The target is a bacterial helix-turn-helix transcriptional regulator.

Target sequence: MKLRQWRLCAEMTQQQLANRAKVARASIAHLENGYYPPSPTMAGRICEALGSELGMELQPHEVFEQTREDGRGRMKYQPRRRS

Starting minibinder sequence: SLEAKEIREKLKKYFEGEDATIAFVAVRFVFKLVKIRNKPERFKRLARIFKAVFKSESFLERLAEFLREQGEEEALEILEELIKEKREERRRRQ

Co-folded model of the target and the binder:
């Protein structure tokens, strides 16, 4: 599952997740669109916010690893990434 | 009814790796659908989200097997109806 699906399961808007994770809303939108990977700190905050709402512990690889790999979100165009 | 830790451990018999984590979320989502089924607007909205998020029919069939073994009859009925709806929707879109 990708970040958007995790957020929808938690019944949160992008703004609500951003507030809970102490990150900018634009960062949530960019991560959901696959523009760049999160930093370790950002990934940890987002997973903690999601896990708290869902009542479970989430690891960053359970939320974000698919954005690099899977058959759908697989980046055929990763070369231009700036992060 | 089941505690989160107990549910997660039992799901490992039906799902491996990350699928067990995804199944845990799916089970709790279906339990929420049971609780709100007397609220038609919210139920319809969340059921639509469930079908959009959990797309794999084989995954959902295995989730149904889990619910059946646990005796979760109301959850099972809802999940089976959602699976039936997904199949009908796929047929019409082909």
């Amino acid at each position: 599952m990708k970040l958007r699906q995790w957020r929808l399961c938690a019944e949160m808007t992008q703004q609500q997740l951003a507030n809970r994770a102490k990150v900018a809303r634009a960062s949530i939108a960019h991560l959901e669109n696959g523009y760049y990977p999160p930093s370790p700190t950002m990934a940890g905050r987002i997973c903690e916010a999601l896990g708290s709402e869902l009542g479970m512990e989430l690891q960053p690889h359970e939320v974000f690893e698919q954005t690099r790999e899977d058959g759908r979100g697989r980046m055929k165009y990763q070369p231009r990434r700036r992060s | 009814s089941l505690e989160a830790k107990e549910i997660r451990e039992k799901l490992k018999k039906y799902f491996e790796g990350e699928d067990a984590t995804i199944a845990f979320v799916a089970v709790r989502f279906v339990f929420k659908l049971v609780k709100i089924r007397n609220k038609p607007e919210r139920f319809k909205r969340l059921a639509r989200i469930f079908k959009a998020v959990f797309k794999s029919e084989s995954f959902l069939e295995r989730l149904a097997e889990f619910l059946r073994e646990q005796g979760e009859e109301e959850a099972l009925e809802i999940l089976e109806e959602l699976i039936k709806e997904k199949r009908e929707e796929r047929r019409r879109r082909q």

All structures and binding effects here are model predictions, so experiments might show something different.

The first mutant, A52E in the binder's helix 3, scores above the starting design and becomes the current lead. Neither the alanine nor the glutamate holds a steady contact with the target in this comparison, although the binder settles into a shifted position. The contacts do not explain the gain.

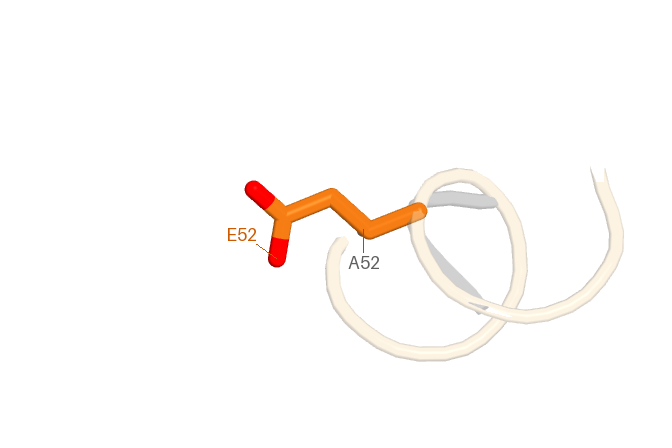
A52E, with the old binder overlaid on the new pose and no target residue close enough to draw; close-ups show the old side chain in gray, the new one in orange and target residues in blue. These views use one predicted model apiece and draw its polar contacts as dashes; some don't hold up in repeat predictions, and the text doesn't count them.

With K13M in binder helix 1, predicted affinity is essentially unchanged. Neither side chain engages the target consistently, which probably explains why the charge can be removed with so little effect. K13 stays.

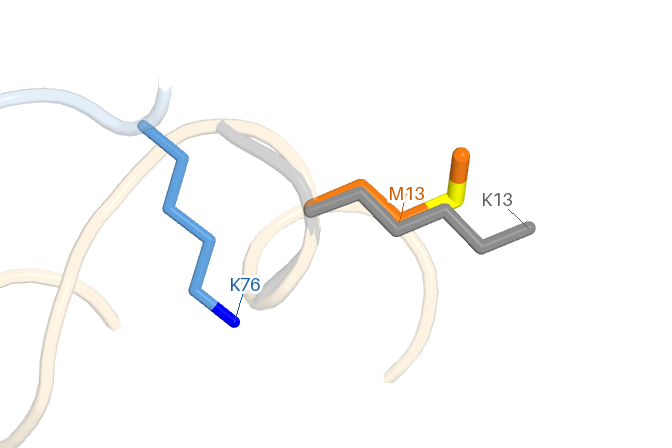
K13M and target K76, with the old binder overlaid on the new pose.

V53Y, in helix 3, scores far below the current lead. The valine nestles against target M1, Q5 and C9, whereas the tyrosine mutant cannot be placed on the target with confidence. There are therefore no reliable new contacts to examine, but a likely reading is that the ring is too large for the space valine fills. V53 is retained.

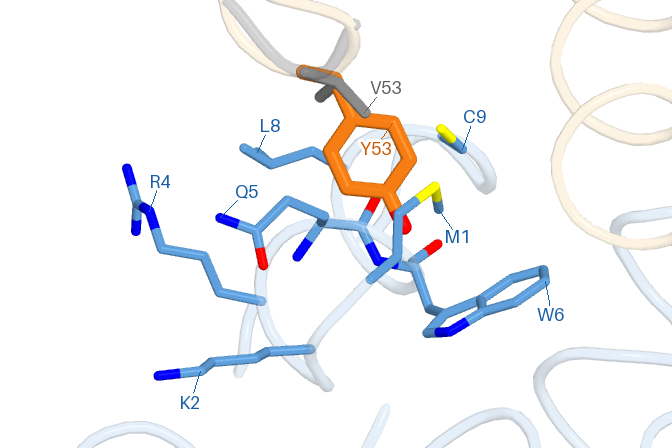
V53Y overlaid on the earlier design's pose, with target M1, K2, R4, Q5, W6, L8 and C9.

The helix 1 substitution K12E scores about level with the current lead and is not adopted. This position has no lasting contact with the target as either lysine or glutamate, and even a reversal of charge appears to be tolerated.

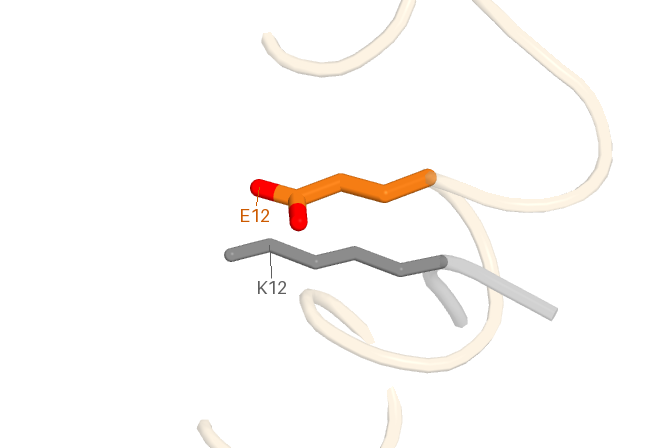
K12E, with no target residue near enough to be shown.

Predicted affinity decreases with K32M, in helix 2. The lysine forms a salt bridge with target E11, while the uncharged methionine only grazes target L54 and M56. As the binder shifts, its E18 meets target Q66 and its V25 replaces I22 against target M1. Binder V25 also leaves target M56, and binder R28 loses its hydrogen bond to the backbone of target G55. The new contacts seem to be poor compensation for the charge pair, and K32 stays.

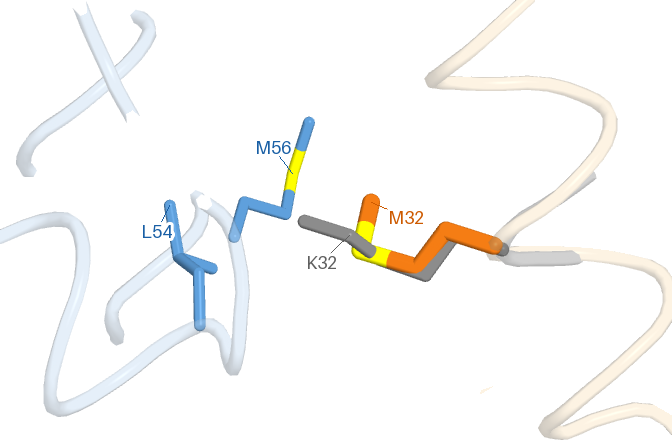
K32M with target L54 and M56, the old binder overlaid on the new pose.

E16K, in the loop after binder helix 1, makes no appreciable difference to predicted affinity. In the current lead the glutamate rests against target K76. The lysine has no steady partner and the pose moves, which suggests that the K76 contact contributes little. The substitution is set aside.

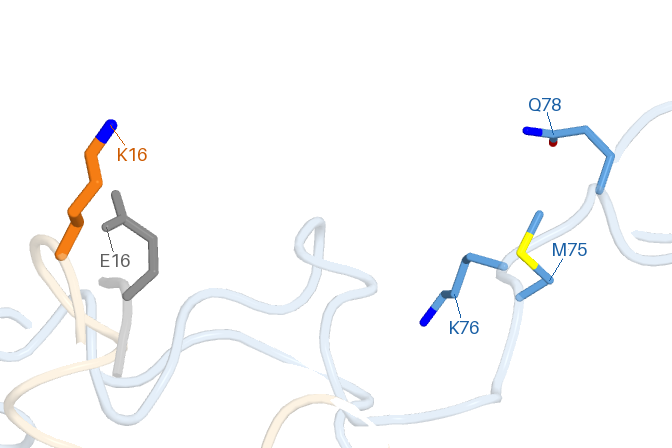
E16K with target M75, K76 and Q78.

The K32E mutant scores below the current lead. In place of the salt bridge, an acidic side chain now brushes against the equally acidic target E11. The binder shifts, and its R28 trades the hydrogen bond to the target G55 backbone for packing against target L54. Methionine and glutamate both remove the positive charge and both fare worse, which points to the pairing with E11 as the reason to keep lysine.

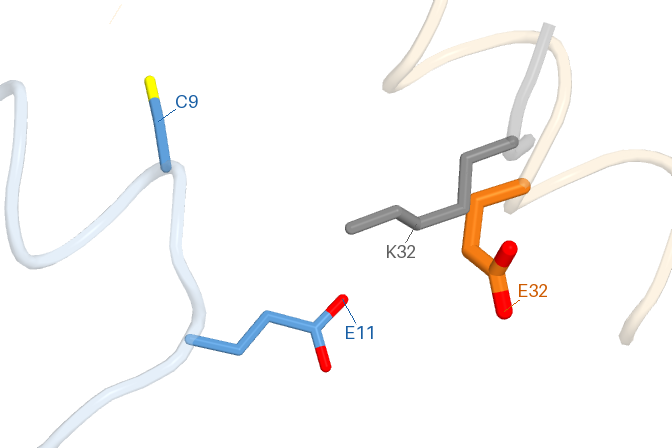
K32E with target C9 and E11.

F29L and K35R, made together in helix 2, increase predicted affinity, and the double mutant becomes the current lead. Leucine lies against target C9 just as phenylalanine does, and position 35 has no stable target contact as lysine or as arginine. A smaller, nonaromatic side chain may fit better beside the cysteine, but the contacts show no clear cause. Neither substitution is tested alone, so the gain belongs to the pair.

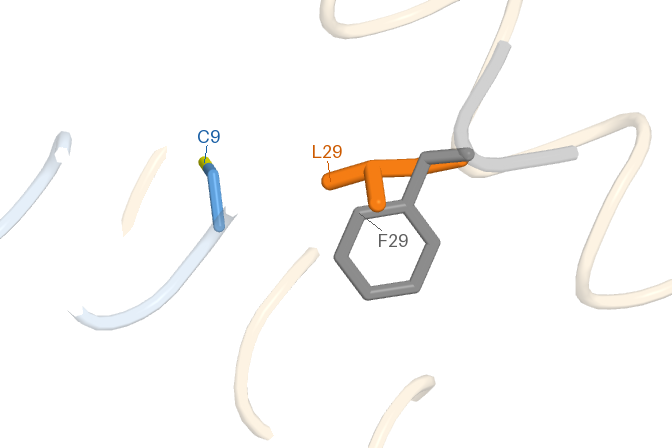
F29L with target C9.

F24Y, also in helix 2, scores much the same as the current lead. Both rings lie against target M56, as aromatic groups often do with methionine, and the added hydroxyl finds no hydrogen-bonding partner on the target. F24 remains.

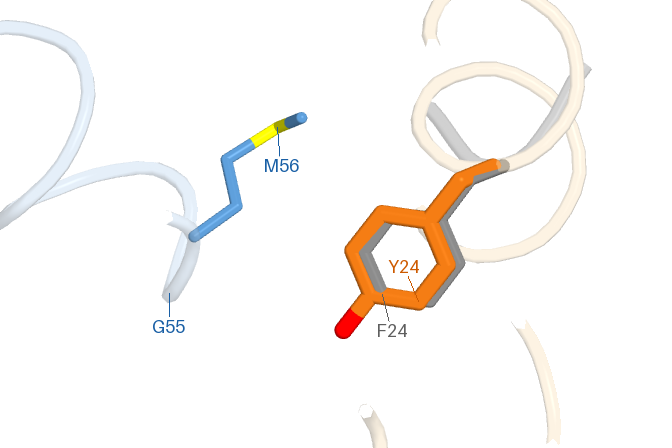
F24Y with target G55 and M56.

Predicted affinity holds steady with R8H in helix 1. The arginine makes only glancing contact with target M56, E57 and E62, and the shorter histidine keeps none of this as the pose shifts. Such marginal contacts appear to be worth little, and the current lead is unchanged.

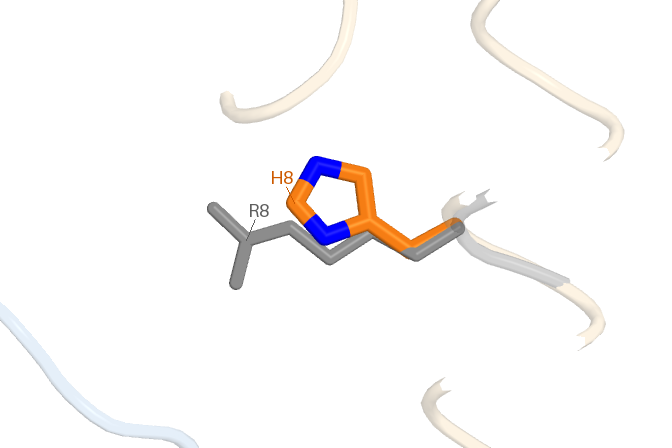
R8H, with the old binder overlaid on the new pose and no target residue within drawing range.

V53M brings a large decrease in predicted affinity and is discarded. Methionine touches the same target residues as valine, M1, Q5 and C9, but the binder moves and the neighboring positions suffer. Binder E52, which in the current lead forms a salt bridge with target R4, loses that link, and binder F54 comes away from target C9. Taken with the tyrosine result, this suggests a tight site where a larger side chain displaces the end of helix 3, even if it is flexible and hydrophobic.

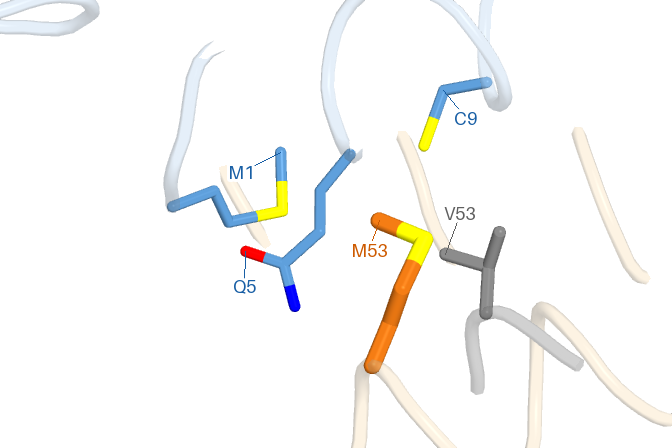
V53M with target M1, Q5 and C9.

The E52D mutant scores below the current lead, so glutamate is kept. Aspartate has the same charge but is shorter by a methylene group. The salt bridge to target R4 gives way to a faint contact with target Q5, and the binder adopts a different pose. Reach seems to matter here as well as charge. That would also fit glutamate's advantage over alanine, although the bridge is not steady in that first comparison.

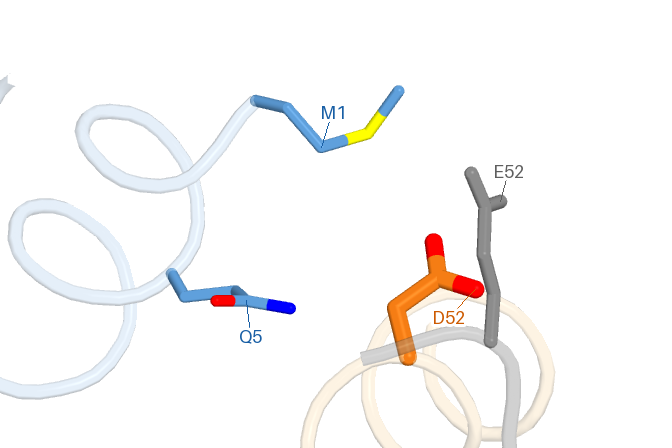
E52D with target M1 and Q5, the old binder overlaid on the new pose.

With V25A in helix 2, predicted affinity increases, and this mutant takes over as the current lead. Valine touches target W6, C9 and M56, and alanine keeps W6 and M56 while letting go of C9. Elsewhere, binder R8 gains a hydrogen bond to the backbone of target E57, and binder R28 comes to rest against target G55. The smaller side chain may let nearby residues approach the target more closely, and alanine also favors a helix more than the branched valine does.

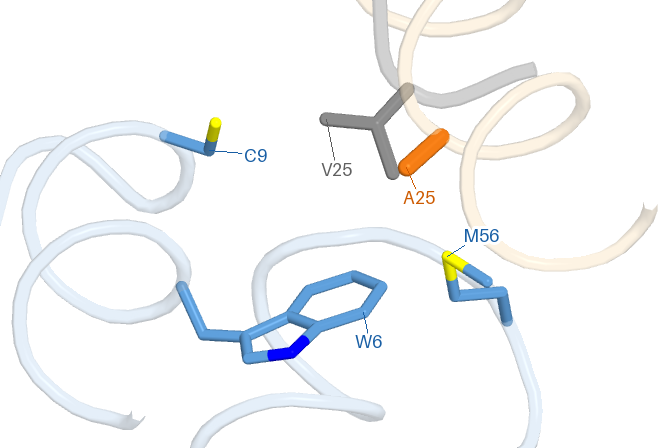
V25A with target W6, C9 and M56.

L46M, in helix 3, scores below the current lead and is dropped. Both side chains lie against target E11, but the pose shifts with methionine. The contacts leave the loss unexplained, though the branched leucine may offer a firmer surface than the more flexible methionine.

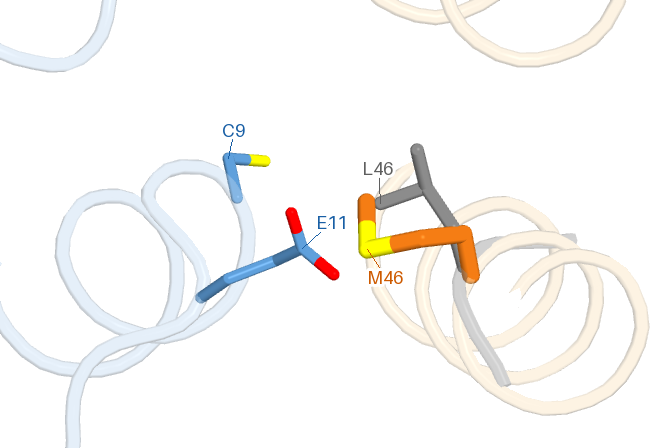
L46M with target C9 and E11.

Predicted affinity decreases sharply with I49L, one turn further along helix 3. Leucine still meets target L8, as isoleucine does, yet the binder shifts. Its E52 loses the salt bridge to target R4, its F54 leaves target C9, and its R28 moves from target G55 to L54. The losses at E52 and F54 are the same as with V53M. Since leucine and isoleucine differ only in where they branch, the seating of helix 3 appears to depend on precise shape. I49 is retained.

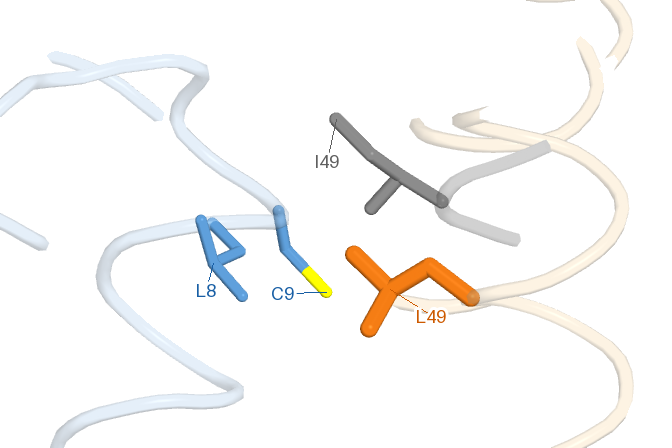
I49L with target L8 and C9.

The helix 2 mutant R28Y scores below the current lead. Arginine donates hydrogen bonds to the backbone of target L54 and G55 and lies against G55. Tyrosine instead bonds to the backbone of target E53 and leans on L54, while binder A25 loses touch with target M56. This is the end of a target helix, where exposed carbonyls suit a positively charged donor, and a neutral hydroxyl is probably a weaker replacement. R28 stays.

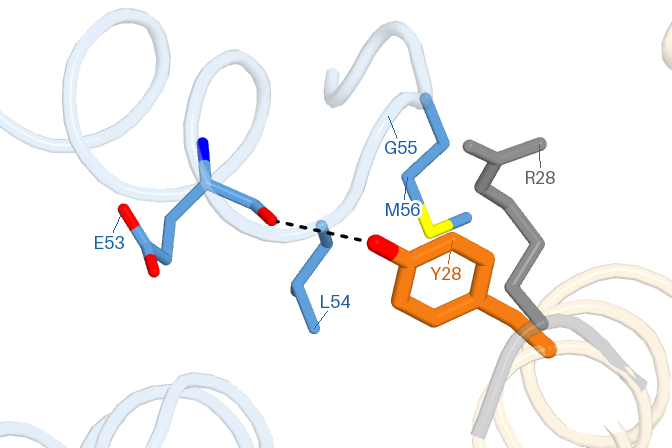
R28Y with target E53, L54, G55 and M56.

K32I decreases predicted affinity and is not carried forward. Isoleucine has no steady target contact, so the salt bridge to target E11 disappears, and binder R8 also loses its hydrogen bond to the target E57 backbone. Flexible nonpolar, branched nonpolar and acidic replacements all score below lysine, which strengthens the inference that E11 calls for a positive partner.

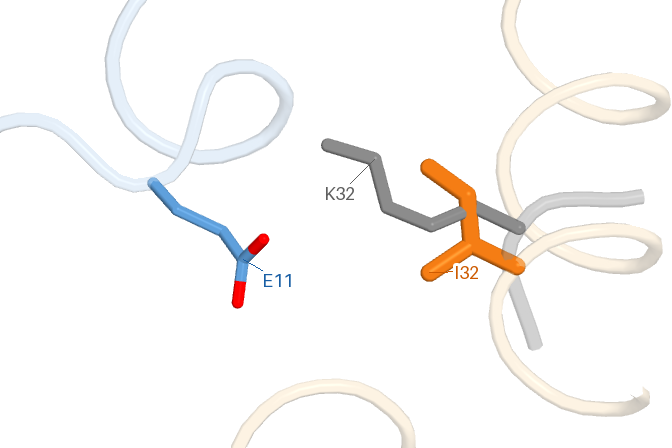
K32I with target E11.

The T21N mutant, in helix 2, scores above the current lead and replaces it. Threonine touches and hydrogen-bonds to target E62. Asparagine preserves that bond, adds one to the backbone of target E57, and fits against target M56 and L58. In the shifted pose, binder E18 hydrogen-bonds to target H61 and contacts E62, and binder I22 meets target W6. In exchange, binder R8 gives up its bond to E57, and binder A25 leaves target W6 and M56. The amide's longer reach probably lets it engage both the target loop and the following helix, outweighing those losses.

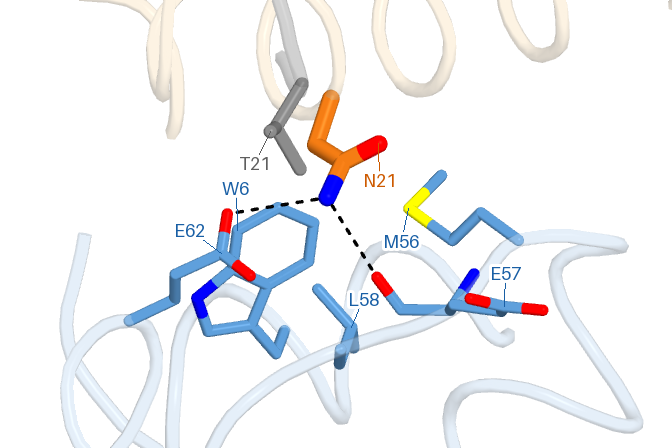
T21N with target W6, M56, E57, L58 and E62.

Combining R8K and F24Y leaves predicted affinity about where it is. Arginine at binder position 8 only skims target G55, whereas lysine hydrogen-bonds to its backbone, and tyrosine keeps phenylalanine's contact with target M56. Binder E18, meanwhile, ends up near the like charge of target E62. The new bond and the repulsion may cancel, or both may be minor. F24Y is also neutral by itself in an earlier background, and neither substitution is adopted.

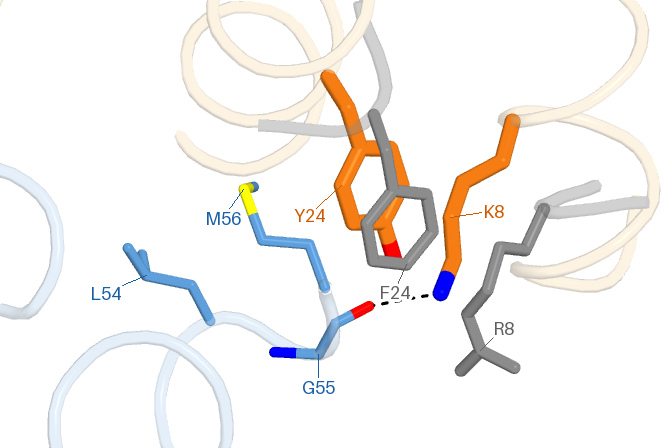
R8K and F24Y with target L54, G55 and M56.

The best design overall is the T21N mutant, which also carries V25A, F29L, K35R and A52E. It scores far above the starting design, and its interface is predicted with confidence.

Final sequence: SLEAKEIREKLKKYFEGEDANIAFAAVRLVFKLVRIRNKPERFKRLARIFKEVFKSESFLERLAEFLREQGEEEALEILEELIKEKREERRRRQ

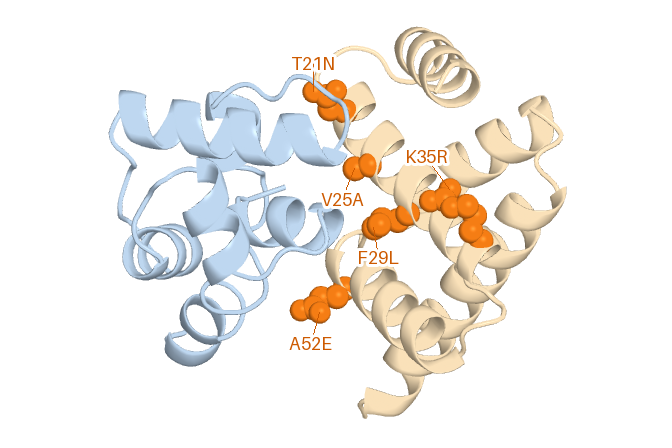
The whole final complex, with the target in pale blue, the binder in pale orange and side chains that differ from the start as orange spheres.

The predictions favor a binder whose helices 2 and 3 fit closely around the target's N-terminal segment. The most sensitive positions tested are binder I49, against target L8, and binder V53, against target M1, Q5 and L8 in the final model. Both favor their compact, beta-branched side chains. The rest of the nonpolar surface comes from binder I22 on target M1 and W6, F54 on M1 and C9, and A25 and L29 on C9. A small residue is preferred at position 25, while the support for L29 comes only in combination with R35. Either phenylalanine or tyrosine serves at position 24 against target M56, and leucine is preferred to methionine at 46 beside target E11.

Around this core, the predictions favor polar side chains with the right charge and reach: lysine at binder position 32 for target E11, glutamate at 52 for target R4, and asparagine at 21 for target E62 and the E57 backbone. Arginine is favored at 28, where in the final model it forms a salt bridge with target E53 and hydrogen-bonds to the backbone of target C9 and E53. The substitutions tried at binder positions 8, 12, 13 and 16 matter little. The changes to avoid are added bulk at 53, altered branching at 49, a shorter acid at 52, and loss of the positive side chain at 28 or 32.